The target was a phosphoesterase from Oceanidesulfovibrio.

Target sequence: MLLAVLSDTHLDHPDARFSAIYDRYLAPADILLHCGDIVSPSMLHHLMMHPDLKAVGGNMDYWGVREMLTDTVSFEAEGFVVGAVHGWGSGHGLAEKVAAAFGQEYDLVCFGHTHVYQHSEIDGIHVVNPGSVTQPRKGPPSIAYVYLEKDEPIRVEVIPLDSM

Starting nanobody (VHH), numbered sequentially along the chain: QVQLVESGGGLVQAGGSLRLSCAASGSTFSIVMMGWYRQAPGKERELVAAIFSFDGAIYYADSVKGRFTISRDNAKNTVYLQMNSLKPEDTAVYYCAAKLLYRSRLYWGQGTQVTVSS

All structures and outcomes described here were predicted by computation, and binding was never measured.

Round 1 made L106M in CDR3. The starting design had no reliable pose, so no contacts could be assigned to L106. The mutant ranked better and became the working design. M106 lay against target P51 and formed a backbone-to-backbone hydrogen bond with it. Leucine has the same backbone, so the flexible methionine may have helped by letting the chains settle together.

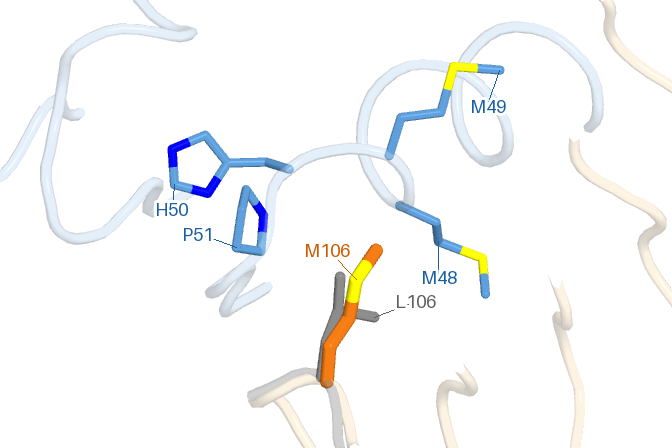
L106M beside target M48, M49, H50 and P51, with the old side chain gray, the new one orange and target residues blue. In every panel, a dashed line is a polar contact in that particular model; the text follows the consensus of the predictions, so the two can differ.

Round 2 tested A57S in CDR2, where alanine only grazed H45 on a target helix. The mutation was predicted to be very harmful and was dropped. The nanobody could no longer be placed with confidence, possibly because this site accommodated a hydroxyl poorly.

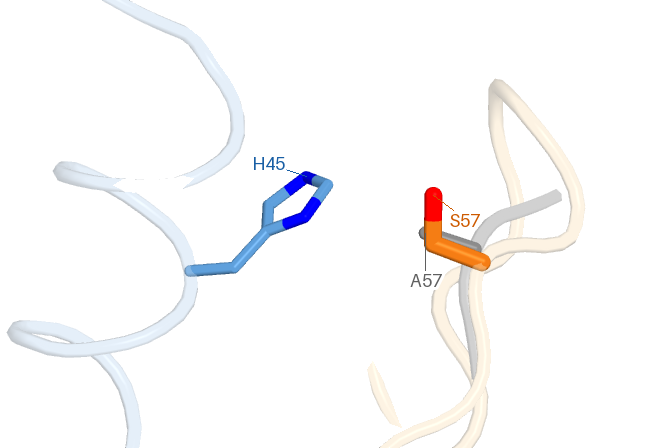
A57S beside target H45.

Round 3 made F54E, replacing a CDR2 ring that rested on target H45, M48 and M68. The change was predicted to be harmless but brought no clear gain and was not kept. Glutamate found no stable partner. Elsewhere, binder A50 gained packing on target M49 and binder K99 bonded to the target M48 backbone, while binder M33, D55 and S104 lost contacts. These changes may have cancelled out.

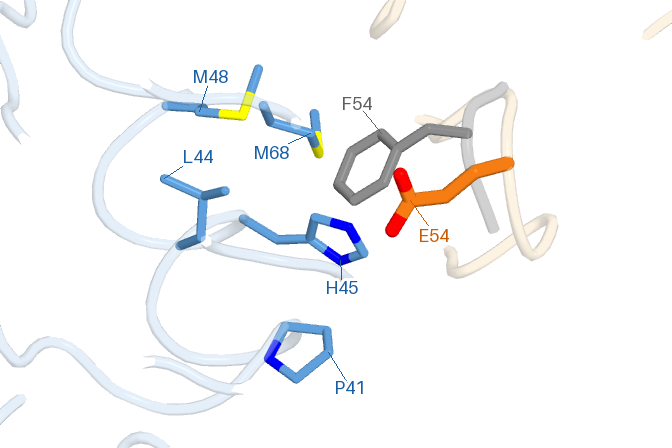
F54E with target L44, H45, M48 and M68.

Round 4 combined F54N+S104N. F54 covered target H45, M48 and M68, while S104 in CDR3 ran along a target strand, pairing backbones with L53, hydrogen bonding to D52 and K54, and packing against K54. The pair ranked worse and gave no dependable pose. Either lost ring packing or disturbed strand pairing could have been responsible.

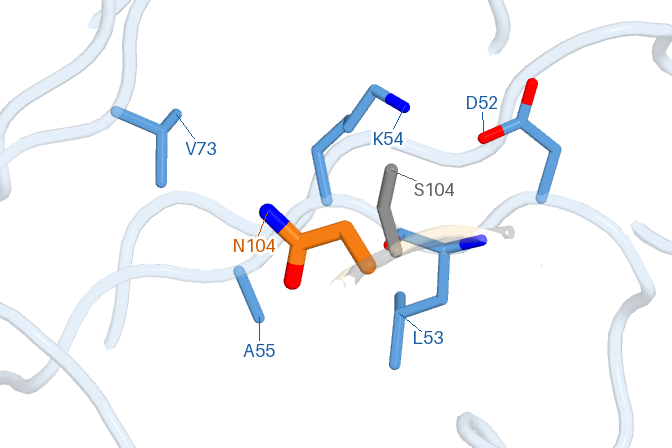
S104N with target D52, L53, K54 and A55.

Round 5 tried M33N+S104D, changing the same serine and a CDR1 methionine that lay against target M48 and M49. This was expected to hurt binding badly. The pose became uncertain. Asparagine plausibly suited the greasy methionine patch poorly, but its effect could not be separated from that of the aspartate.

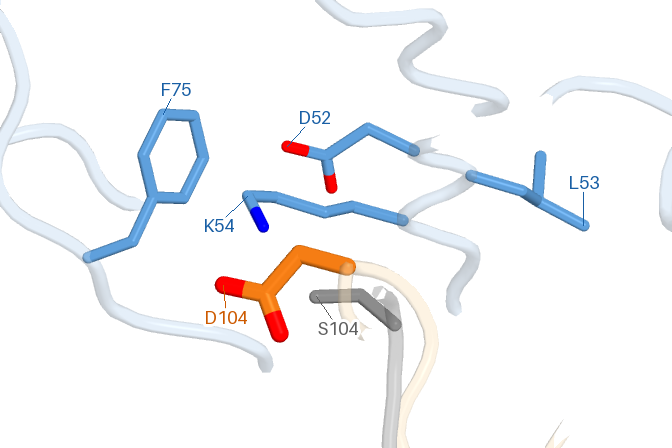
S104D, laid onto the earlier design's pose, with target D52, L53 and K54.

In round 6, F52I+S104D altered the strand-pairing serine along with a CDR2 ring that covered target H45, M48 and M49. The variant ranked far worse, with no trustworthy placement. Branched isoleucine may have fitted the helix less well than a flat ring, although either mutation could have contributed.

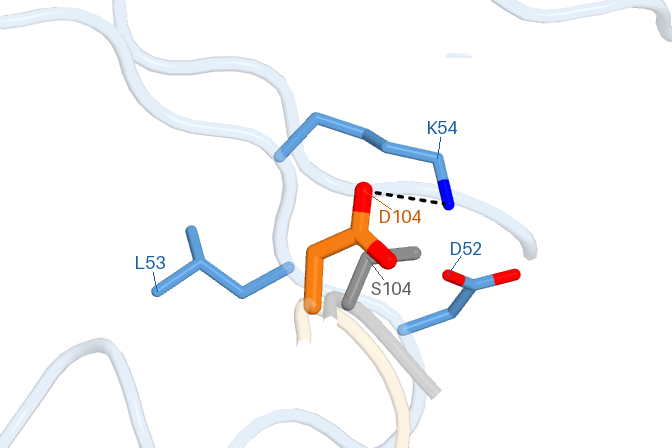
S104D with target D52, L53 and K54.

Round 7 made F52V alone, removing the same ring from target H45, M48 and M49. It was predicted to impair binding severely, and no reliable pose emerged. Valine is also hydrophobic, so this position probably needed the size or shape of phenylalanine.

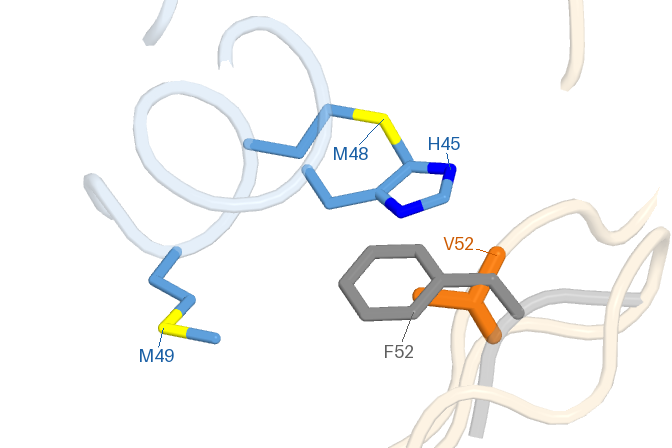
F52V with target H45, M48 and M49.

Round 8 introduced K99W in CDR3, where lysine leaned on target M48 and hydrogen bonded to the target H50 backbone. The mutant ranked worse. In a shifted pose, tryptophan contacted target M48, L53 and M68 and bonded to the M68 backbone. Binder V32 and M33 left target M48, and binder Y37 moved its backbone-directed bond from target M49 to M48. The bulky ring seemed to gain its contacts at the expense of the surrounding fit.

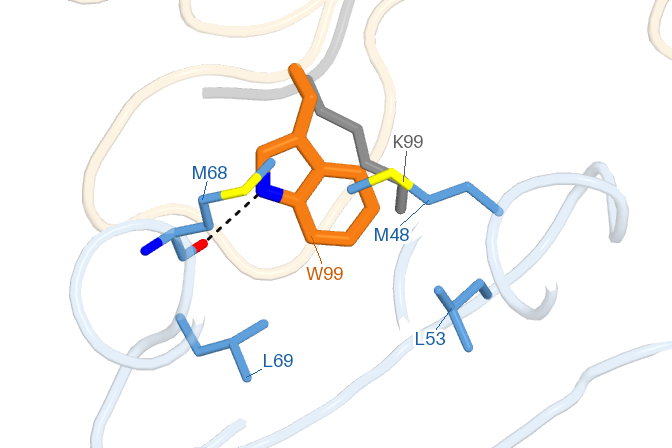
K99W with target M48, L53, M68 and L69, the old binder laid onto the new pose.

Round 9 isolated S104D at the serine that engaged target D52, L53 and K54. It was predicted to be harmful. Aspartate kept the packing on K54 and formed a salt bridge with it, but serine's hydrogen bonds, including the backbone pairing, were gone, and binder V32 left target M48. The charge pair apparently could not replace that network. The loss was smaller than in rounds 5 and 6, suggesting that M33N and F52I had added damage of their own.

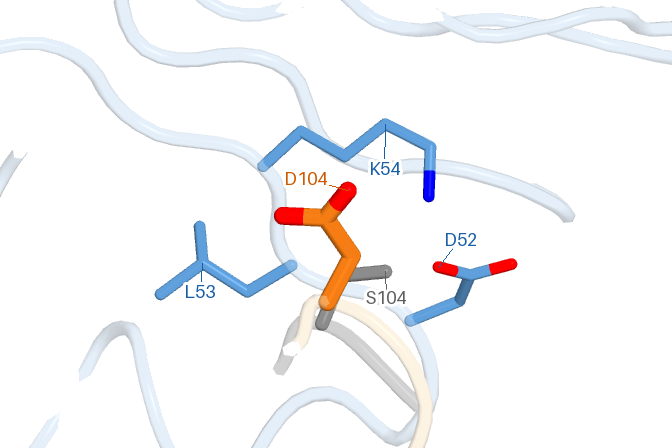
S104D beside target D52, L53 and K54.

Round 10 tested Y102L in CDR3. The tyrosine spread across target M68, L69 and T70 and hydrogen bonded to the target E67 backbone. Leucine ranked worse and left the pose in doubt, perhaps because it offered neither the broad ring nor the hydroxyl.

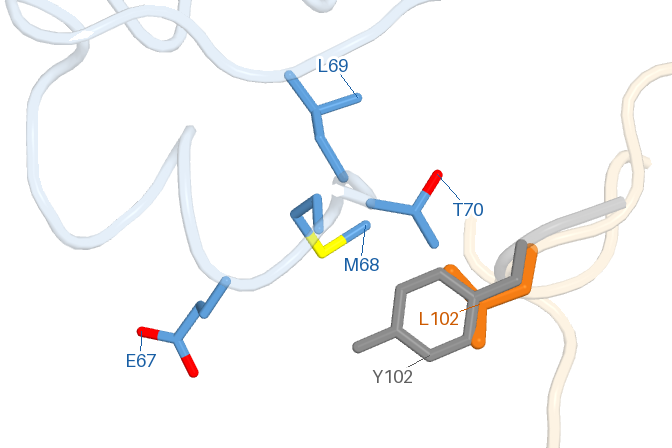
Y102L with target E67, M68, L69 and T70.

Round 11 made Y102N at the same contact with target E67 through T70. A large loss in binding was predicted, again without a dependable pose. The comparison with leucine suggested that nonpolar bulk mattered here and that a small polar side chain was a poor substitute.

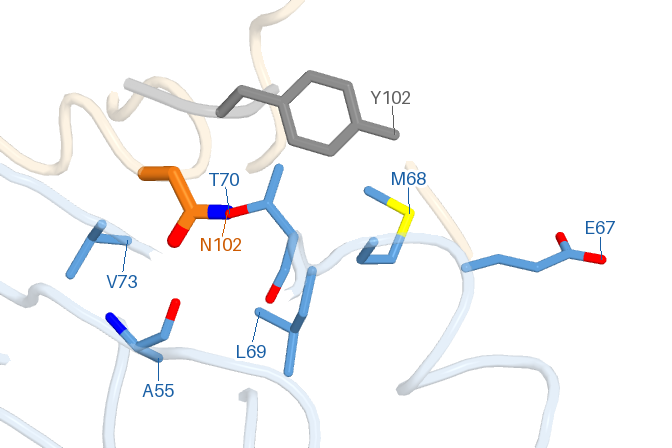
Y102N with target E67, M68, L69 and T70.

Round 12 paired Y59D+R105P. Y59 in CDR2 rested on target M49, and R105 in CDR3 formed a salt bridge with target D52. The variant ranked far worse and could not be placed reliably. A charge beside methionine, the lost salt bridge and a proline next to the paired backbone were all plausible causes.

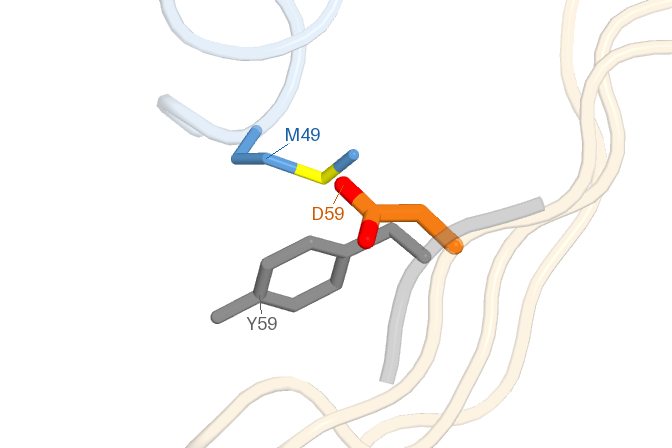
Y59D beside target M49.

Round 13 applied K99R+R103E to the working design, which still carried only L106M. K99 contacted target M48 and the H50 backbone, whereas R103, also in CDR3, had no consistent partner. The pair was predicted to improve binding and was carried forward. R99 kept its packing and bonded to the backbones of both target M48 and H50, while E103 remained unengaged. Binder R105 gained packing on target D52, but binder V32 and F52 lost it on target M48 and M49, respectively. Arginine's ability to bridge carbonyls offered a likely explanation, although neither mutation was tested alone.

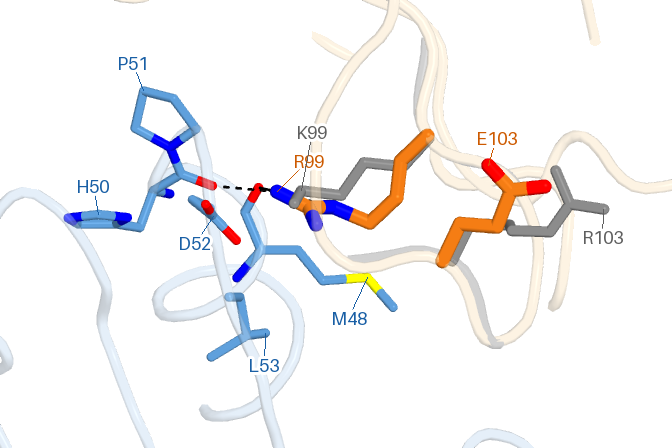
K99R+R103E with target M48, H50, P51, D52 and L53.

Round 14 repeated A57S on the new working design, where alanine still only brushed target H45. It ranked far worse. Serine hydrogen bonded to H45 and binder V32 regained target M48, but binder D55 lost its own bond to H45 and binder F54 came off M48. The hydroxyl may have disturbed its neighbours, though the contacts did not explain so large a loss.

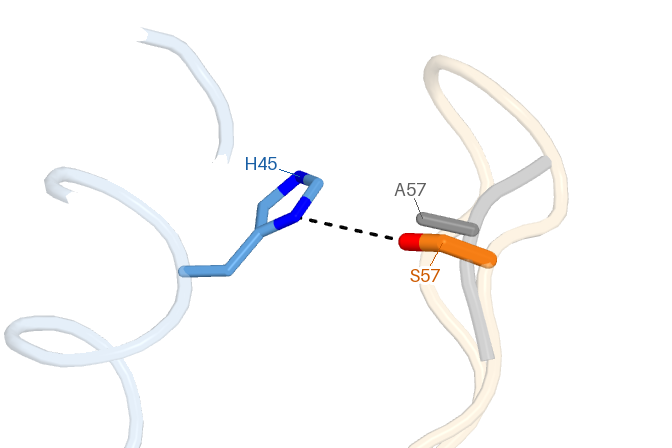
A57S with target H45.

Round 15 combined Y102N+S104N, at the residues that held target E67 through T70 and D52 through K54. It was expected to hurt greatly. N102 only skimmed its patch. N104 contacted target K54 and the target A55 backbone but no longer paired with L53. Binder M106 also lost its backbone bond to target P51, and binder R105 its packing on target D52, suggesting that CDR3 had loosened along its length.

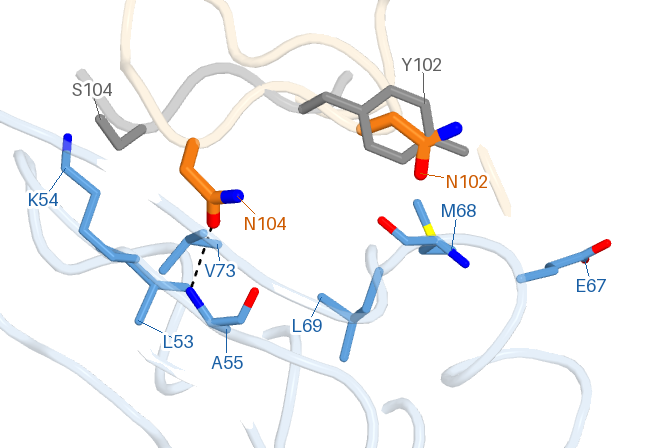
Y102N+S104N with target L53, K54, A55, E67, M68 and L69.

Round 16 returned to F54E, with the ring now lying on target L44, H45, M48 and M68. The mutation was predicted to be helpful and was kept. Glutamate made only glancing contact with M68. Binder M33 moved from target M48 to M49, binder A50 also reached M49, and binder D55 lost its bond to target H45. Removing the ring may have let the nanobody settle around M49. Similar changes had brought no gain in round 3, so the benefit appeared to depend on K99R+R103E, for reasons the contacts left unclear.

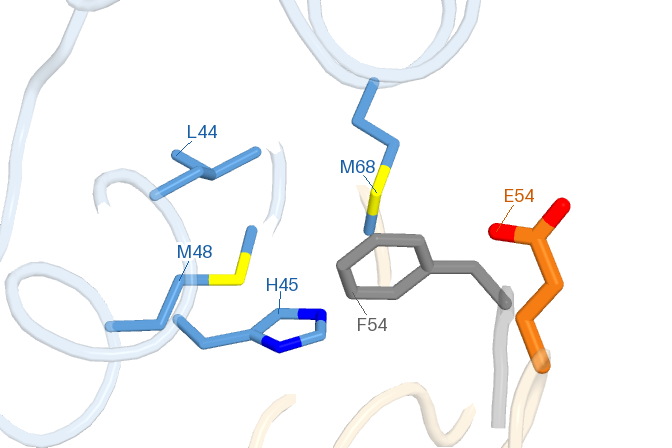
F54E beside target L44, H45, M48 and M68.

The best design carried F54E+K99R+R103E+L106M. It ranked far better than the start, and its interface was predicted with moderate confidence.

Final sequence: QVQLVESGGGLVQAGGSLRLSCAASGSTFSIVMMGWYRQAPGKERELVAAIFSEDGAIYYADSVKGRFTISRDNAKNTVYLQMNSLKPEDTAVYYCAARLLYESRMYWGQGTQVTVSS

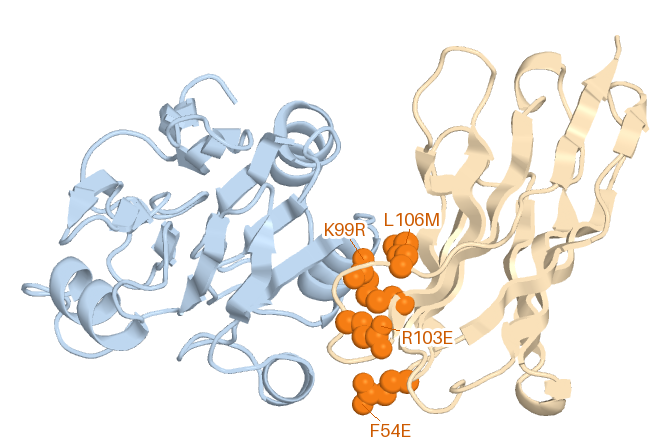
The final complex, with the target pale blue, the binder pale orange and side chains that differ from the start as orange spheres.

Overall, the predictions favored hydrophobic cover over the target's helical H45, M48 and M49, supplied by binder V32, M33, L47, A50 and the aromatic F52 and Y59. In CDR3 they favored tyrosine at 102 against target E67 through T70, a small serine at 104 pairing with target L53, and methionine at 106 on target P51. Arginine at 99, bonded to the target backbone, was favored together with glutamate at 103, and in that setting glutamate outranked phenylalanine at 54. The predictions argued against shrinking the rings at 52 or 102, and against tryptophan at 99, aspartate at 104 or serine at 57, even where these made new contacts of their own.